The target is an Alba-like domain protein from the archaeon Acidilobus, assigned to a family of DNA- and RNA-binding proteins.

Target sequence: MESRSRINVTSSSSAEDYALQAILEFNKGFKQVELYADSDDACKLVDVYLIMKQRMGEALRVVSADVGSSRPRGRNAGYLSIIIERLA

Starting nanobody (VHH) sequence: QLQLVESGGGLVQAGGSMRLSCAASRNTYGYIMGWHRQAPGKQRELVAKILERVTDYADSVKGRFTISRDNTKNTVYLQMNSLKVEDTAVYYCAAEDPATMPLYWGQGTQVTVSS

The two are predicted to dock like this:
């Protein structure tokens, strides 16, 4: 069983749909889910996390959050990553 | 307590269709509802699951099976098309609360696909 699943949050789906998808990844048996977005979708990524927290409550823990640059040639080319874990 | 009752199983010829129903004793919106199946001598396996409007399927049934829900009836459905002999199994409805993770099961309904 894989320990981590990654969901790339983009404009192609709503924050609610990504959140529900991420919850289903835990139900599949993944221990952790990484929510990843470039900077254009960083606000949506935060919304995804908040919707997951609303549904899962204290069963959800943030393992880490990371911001960075995907440069070198892309101006304003940043990313946000949140790794979350379902507590037993 | 949450009770789940499956219905709609039976005998069907290969290539045929069948719809299973899972009636819940109370509102299950927000629960992860799913169908699992167990063939004789095999372990129970996931078939399909639904959380609100988002679905996921086992690879062996993608394109042939559809999970859906009617929240006004507290009922989840599994529409099974293009049935194969290997789909023969007891089908179980399951419900899981994502926040607290209690897992509830129905009693199962037999699906037999004949060639």
């Amino acid at each position: 069983m894989e320990s981590r699943s990654r969901i790339n949050v983009t404009s192609s789906s709503s924050a609610e749909d990504y959140a529900l998808q991420a919850i289903l990844e835990f139900n599949k048996g993944f221990k952790q889910v990484e929510l990843y977005a470039d900077s254009d979708d960083a606000c949506k990524l935060v919304d995804v996390y908040l919707i997951m927290k609303q549904r899962m409550g204290e069963a959800l823990r943030v393992v880490s959050a990371d911001v960075g640059s995907s440069r070198p040639r892309g101006r304003n080319a940043g990313y946000l990553s949140i790794i979350i874990e379902r507590l037993a | 307590q949450l009770q789940l009752v499956e219905s709609g199983g039976g005998l069907v010829q290969a290539g045929g269709s069948m719809r299973l129903s899972c009636a819940a004793s109370r509102n299950t919106y927000g629960y992860i509802m799913g169908w699992h199946r167990q063939a004789p001598g095999k372990q129970r396996e996931l078939v399909a699951k639904i959380l609100e409007r988002v679905t996921d399927y086992a690879d062996s049934v993608k394109g042939r099976f559809t999970i859906s829900r009617d929240n006004t009836k507290n009922t989840v459905y599994l529409q099974m098309n293009s049935l194969k002999v290997e789909d023969t199994a007891v089908y179980y409805c399951a419900a899981e609360d994502p926040a607290t993770m209690p897992l509830y099961w129905g009693q199962g309904t037999q699906v037999t696909v004949s060639s």

The site is largely helical. The target's Leu20, Ile23, Leu24 and Met56 provide a hydrophobic surface, accompanied by acidic Glu16 and Asp17, polar Asn27, and basic Lys28, Arg55 and Arg86. Numbering is sequential along each chain and follows no antibody scheme.

Each mutant is made from the incumbent, the best nanobody so far. All structures and changes in binding described here are computed, not measured.

## E96L/P98A

According to the model, E96L/P98A likely diminishes binding greatly. In the incumbent's CDR3, Glu96 hydrogen-bonds to target Asn27 and forms a salt bridge with Arg86, while Pro98 rests against target Ile23. The mutant cannot be placed reliably. Leucine can make neither polar interaction, a plausible cause, although the two mutations are not tested separately.

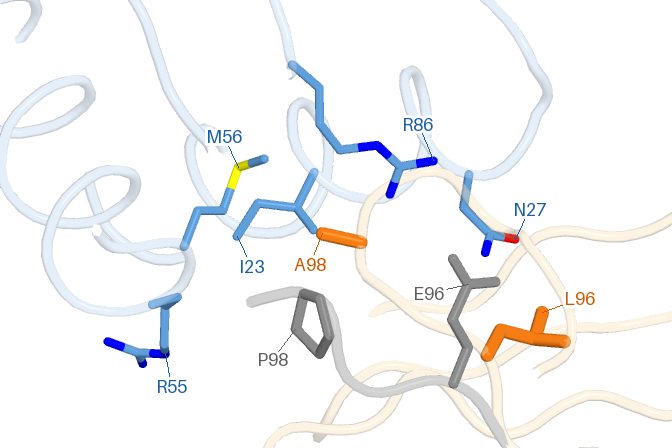
E96L/P98A laid onto the incumbent's pose, with old side chains gray, new ones orange, and target residues, including Ile23, Asn27 and Arg86, blue. In every panel, a dashed line is a polar contact in that particular model; the description keeps to bonds found in a majority of the models.

## V54T

In the presence of V54T, predicted binding appears diminished. Val54 in CDR2 lies against target Leu20 and Leu24, and with threonine the binding mode becomes uncertain. The two side chains are similar in shape, so the cost probably comes from bringing a hydroxyl to a hydrophobic surface.

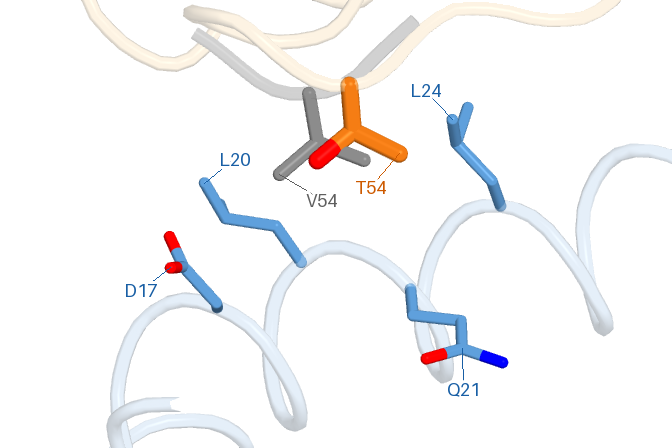
V54T beside target Asp17, Leu20, Gln21 and Leu24.

## L51F/R53D

The binder with L51F/R53D is predicted to be a far weaker hit than the incumbent. In CDR2, Leu51 contacts target Leu20, Ile23 and Leu24, and Arg53 pairs with target Glu16 and Asp17. No dependable complex emerges for the mutant. Phenylalanine may crowd the helix, aspartate may repel the acidic pair, or both.

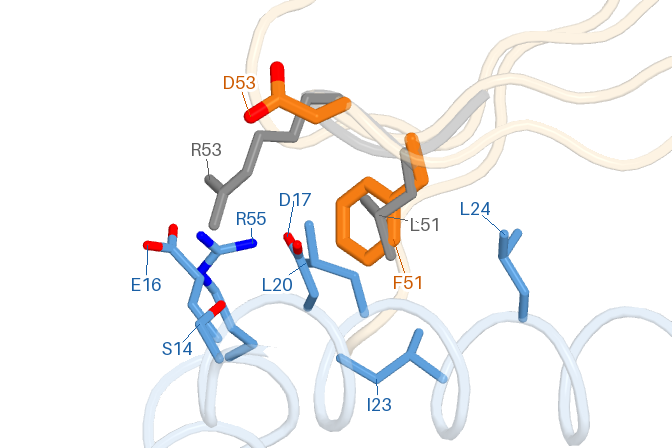
L51F/R53D with target Glu16, Asp17, Leu20, Ile23 and Leu24.

## I32S

The model suggests that I32S likely diminishes binding. Ile32 in CDR1 sits against target Leu24 and Asn27, whereas the mutant has no well-defined placement. Serine is probably too small and polar to maintain this packing.

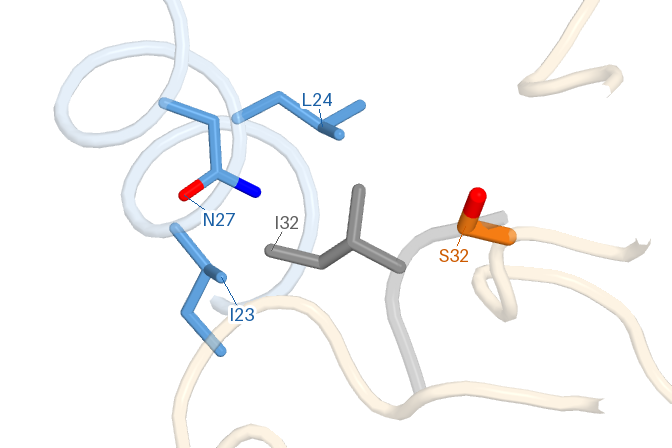
I32S near target Ile23, Leu24 and Asn27.

## E52D

With E52D, modelled binding appears unaffected. Like Glu52, the new CDR2 aspartate touches target Leu20 and forms a salt bridge with Arg55, while lying near the like charge of Glu16. Binder Arg53 stops packing against that glutamate, at no evident cost. The shorter acid seems adequate but is not adopted.

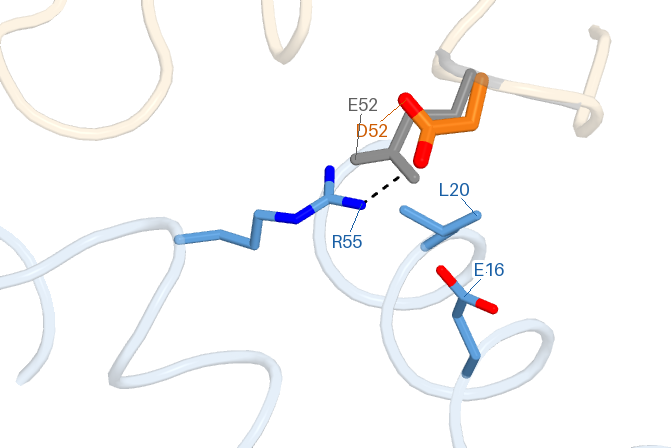
E52D among target Glu16, Leu20 and Arg55.

## R53T

The R53T binder is computed to be a hit comparable to the incumbent, which stays. Arginine's salt bridges to target Glu16 and Asp17 give way to a hydrogen bond from threonine to Asp17. Either this bond compensates, or the bridges contribute little, as is common where water competes for charged groups.

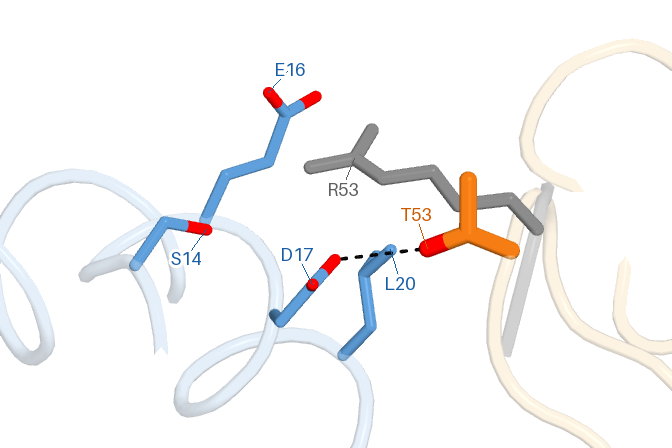
R53T with target Ser14, Glu16, Asp17 and Leu20.

## A99W

By the model's account, A99W likely has no effect on binding. Ala99 in CDR3 touches target Met56, and tryptophan also reaches Ile23 and Arg55. Elsewhere, binder Val54 meets target Asp17, and the backbone of binder Pro98 hydrogen-bonds to target Arg86. Why these added contacts bring no gain is unclear, and the mutation is not kept.

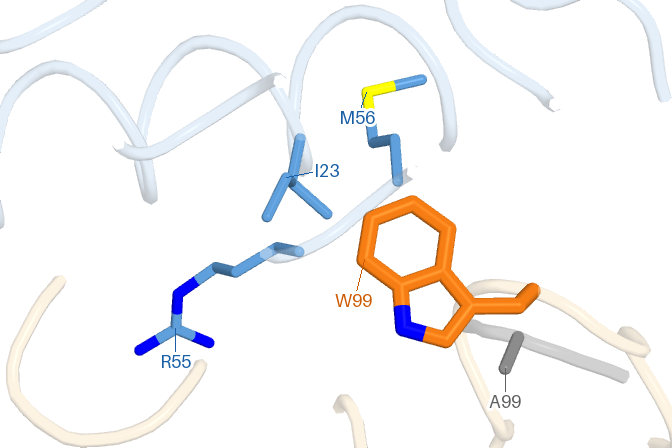
A99W near target Ile23, Arg55 and Met56, with the old binder laid onto the new pose.

## A99S

In the presence of A99S, predicted binding appears unchanged. Serine preserves alanine's contact with target Met56. The position thus seems tolerant of both bulk and modest polarity, and alanine remains.

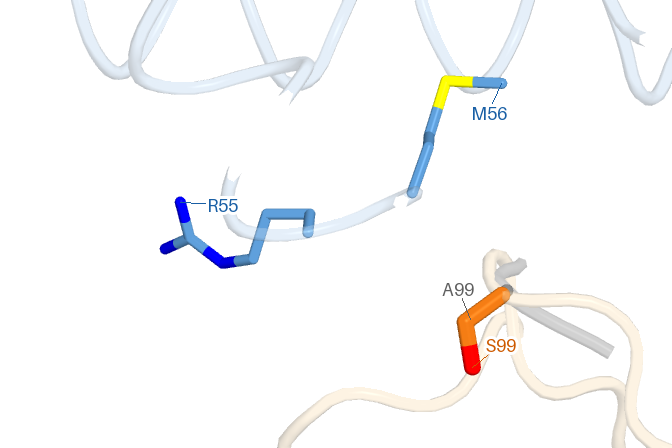
A99S beside target Arg55 and Met56.

## G30S

The binder carrying G30S is predicted to be on a par with the incumbent. Neither glycine nor serine at this CDR1 position makes lasting contact with the target, which probably explains the result. Glycine is retained.

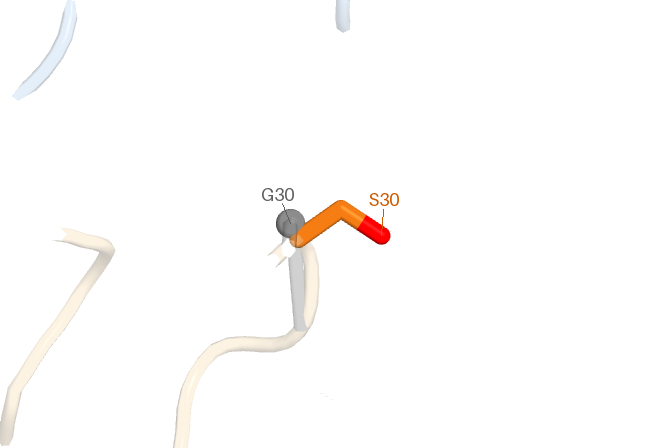
G30S, with no target residue close enough to be drawn.

## E52S

The model indicates that E52S likely weakens binding. Serine cannot reproduce the salt bridge from binder Glu52 to target Arg55, and the mutant's pose is uncertain. Since aspartate is tolerated, negative charge seems to matter more here than length.

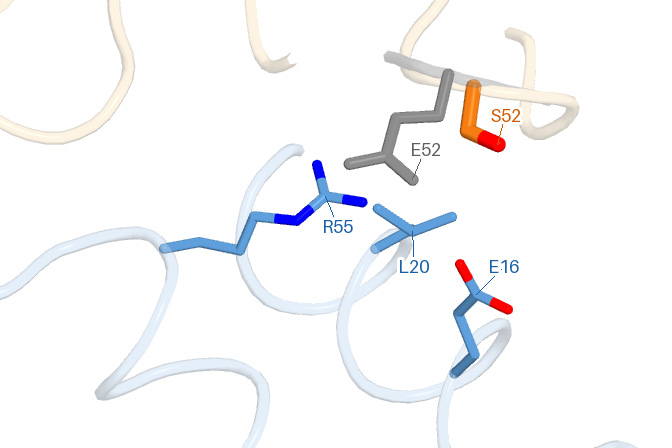
E52S with target Glu16, Leu20 and Arg55.

## L51D

With L51D, computed binding appears sharply diminished. The leucine that covers target Leu20, Ile23 and Leu24 becomes a carboxylate, and no convincing complex results. Burying this charge would presumably strip away its water without supplying a partner.

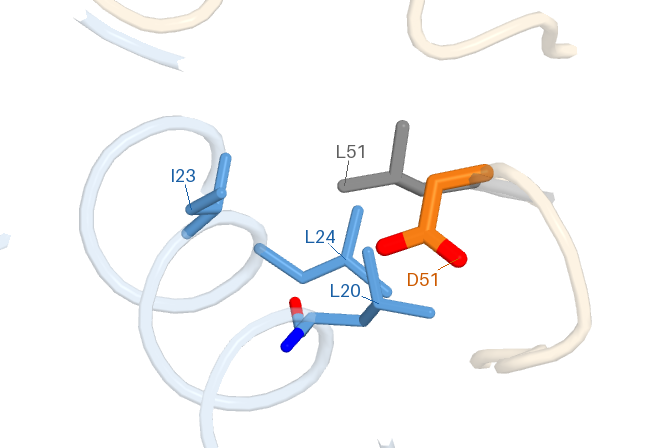
L51D laid onto the incumbent's pose, facing target Leu20, Ile23 and Leu24.

## E52R

The E52R binder is expected to be a much weaker hit than the incumbent. The acid that pairs with target Arg55 becomes a longer, positive residue, and the model cannot settle on a pose. Repulsion or crowding apparently outweighs any attraction to target Glu16, consistent with the order at this position: acids, then serine, then arginine.

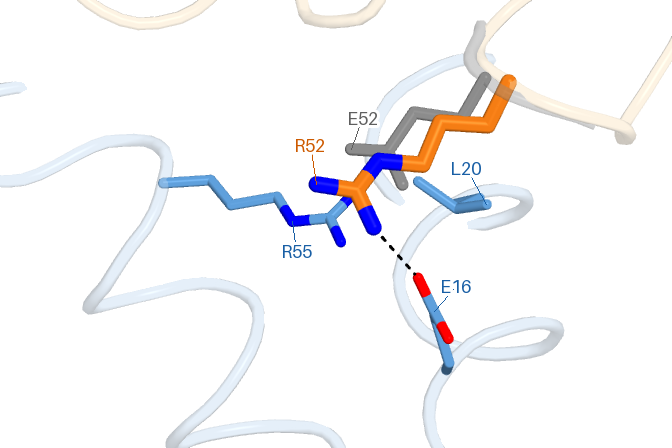
E52R near target Glu16, Leu20 and Arg55.

## V54D

According to the model, V54D likely diminishes binding severely. Valine's contacts with target Leu20 and Leu24 have no reliable counterpart in the mutant. The loss exceeds that with threonine, suggesting that this surface penalizes a charge more than a hydroxyl; nearby target Asp17 may add repulsion.

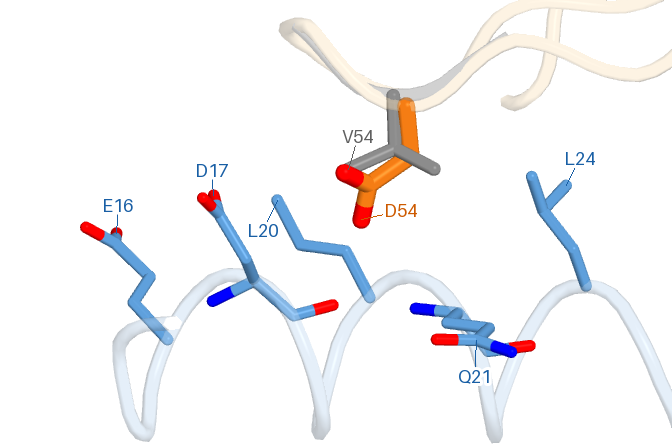
V54D laid onto the incumbent's pose, near target Asp17, Leu20 and Leu24.

## D56K/M101V

In the presence of D56K/M101V, predicted binding appears greatly reduced. Asp56 in CDR2 forms a salt bridge with target Lys28, and Met101 in CDR3 lies against target Arg86 and Ala88. The mutant's placement is unresolved. Lysine would confront a like charge and valine has less reach than methionine, but their shares of the loss cannot be separated.

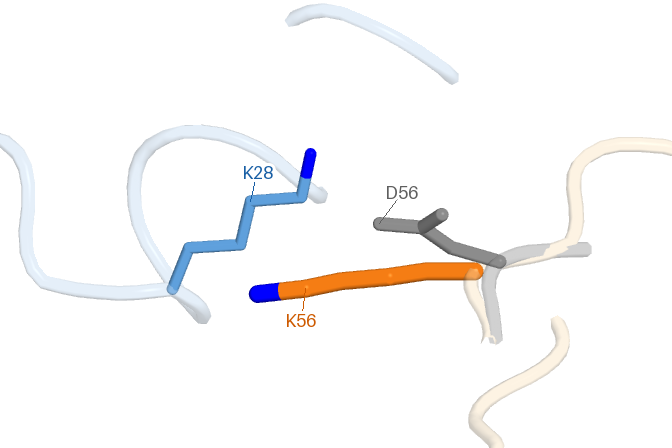
D56K laid onto the incumbent's pose, opposite target Lys28.

## P98Y/P102A

The binder with P98Y/P102A is predicted to be a stronger hit and becomes the incumbent. Where Pro98 touches only target Ile23, Tyr98 spans Ile23, Arg55 and Met56, hydrogen-bonding to Arg55 and, through its backbone, to Arg86. Binder Arg53 also gains contact with target Leu20.

Tyrosine's ring and hydroxyl plausibly suit this mixed hydrophobic and polar surface. Binder position 102 has no persistent target contact before or after, but removing its proline could reshape CDR3, so the gain belongs to the pair.

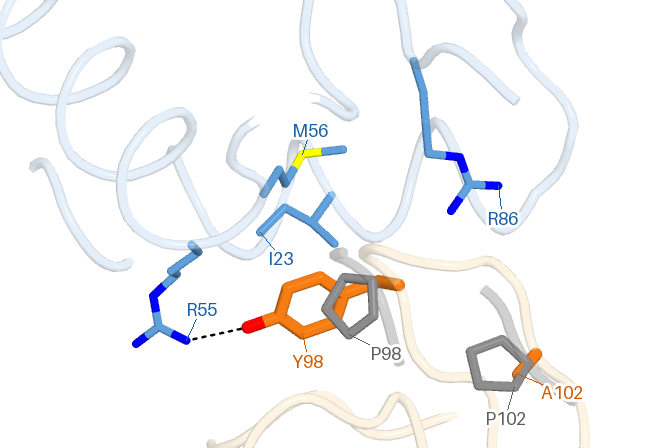
P98Y/P102A with target Ile23, Arg55, Met56 and Arg86.

## Y29F/Y98H

The model suggests that Y29F/Y98H likely diminishes binding relative to the new incumbent. His98 still meets target Ile23 and Arg55, but lacks tyrosine's contact with Met56 and its hydrogen bonds. In CDR1, Tyr29 only grazes target Arg55, and phenylalanine makes no sustained contact. The losses at position 98 offer the readier explanation, although Y29F may contribute.

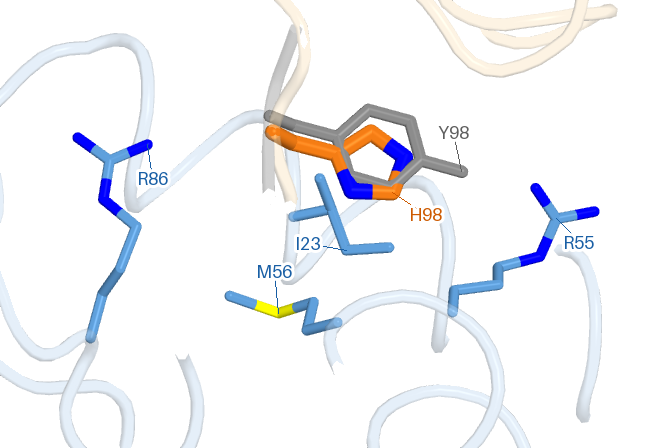
Y98H beside target Ile23, Arg55, Met56 and Arg86.

## L103E

With L103E, modelled binding appears enhanced, and the mutation is carried forward. Neither residue at this CDR3 position engages the target consistently. Elsewhere, binder Arg53 gains packing against target Asp17, while binder Lys49 loses it against target Leu24. These shifts do not readily explain the improvement.

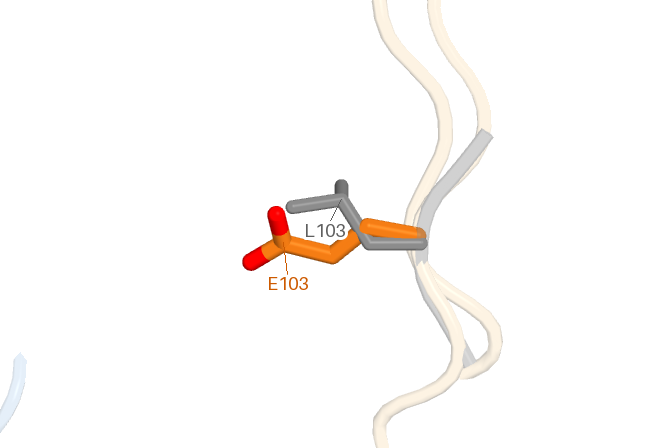
L103E, with no target residue near enough to be shown.

## I32Q

The I32Q binder is computed to be a far weaker hit than the incumbent. Isoleucine fits against target Leu24 and Asn27, whereas glutamine yields no trustworthy pose. Together with the serine mutant, this suggests that polar side chains, short or long, suit the position poorly.

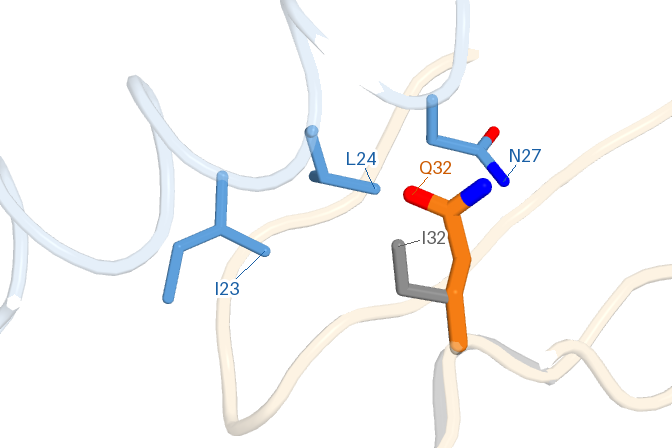
I32Q laid onto the incumbent's pose, near target Ile23, Leu24 and Asn27.

## I32V

By the model's account, I32V likely enhances binding, and it is kept. Valine preserves isoleucine's contacts with target Leu24 and Asn27. Binder Lys49 regains its packing against target Leu24, while binder Leu51 and Val54 lose theirs. A smaller residue that is still hydrophobic may let the surfaces settle together more comfortably, though the contacts do not establish this.

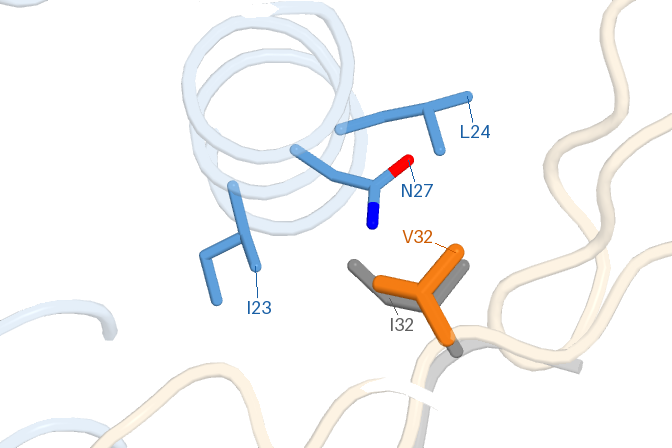
I32V beside target Ile23, Leu24 and Asn27.

## What the target wants from a binder

The best design overall carries I32V/P98Y/P102A/L103E. It is predicted to bind far better than the starting nanobody, with a confidently modelled interface.

Final sequence: QLQLVESGGGLVQAGGSMRLSCAASRNTYGYVMGWHRQAPGKQRELVAKILERVTDYADSVKGRFTISRDNTKNTVYLQMNSLKVEDTAVYYCAAEDYATMAEYWGQGTQVTVSS

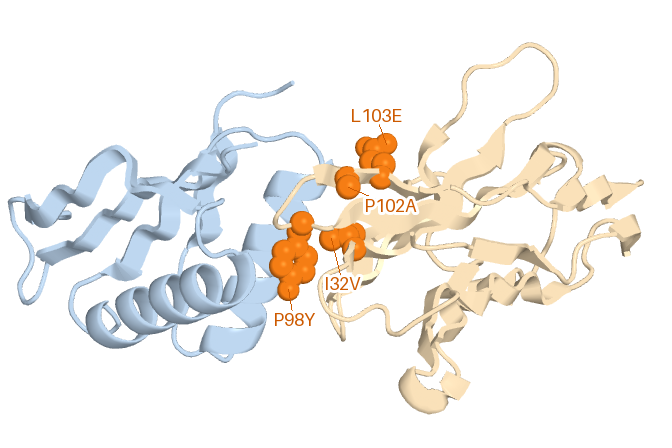
The final complex, with the target pale blue, the binder pale orange, and side chains that differ from the start as orange spheres.

The predictions favor aliphatic side chains against the target helix bearing Leu20, Ile23 and Leu24: valine at binder position 32, leucine at 51 and valine at 54. Around them, they favor an acid of either length at 52, facing target Arg55. Paired mutations also support keeping binder Asp56 opposite target Lys28, and binder Glu96 and Met101 near target Arg86. Binder Lys49 hydrogen-bonds to target Asn27 but is never varied.

In CDR3, the predictions favor tyrosine at 98 together with alanine at 102, and glutamate at 103 for reasons that remain unclear. Positions 30 and 99 tolerate the replacements tried, and 53 accepts threonine. The changes most clearly disfavored are polar or charged residues at 32, 51 and 54, and removal or reversal of the negative charge at 52.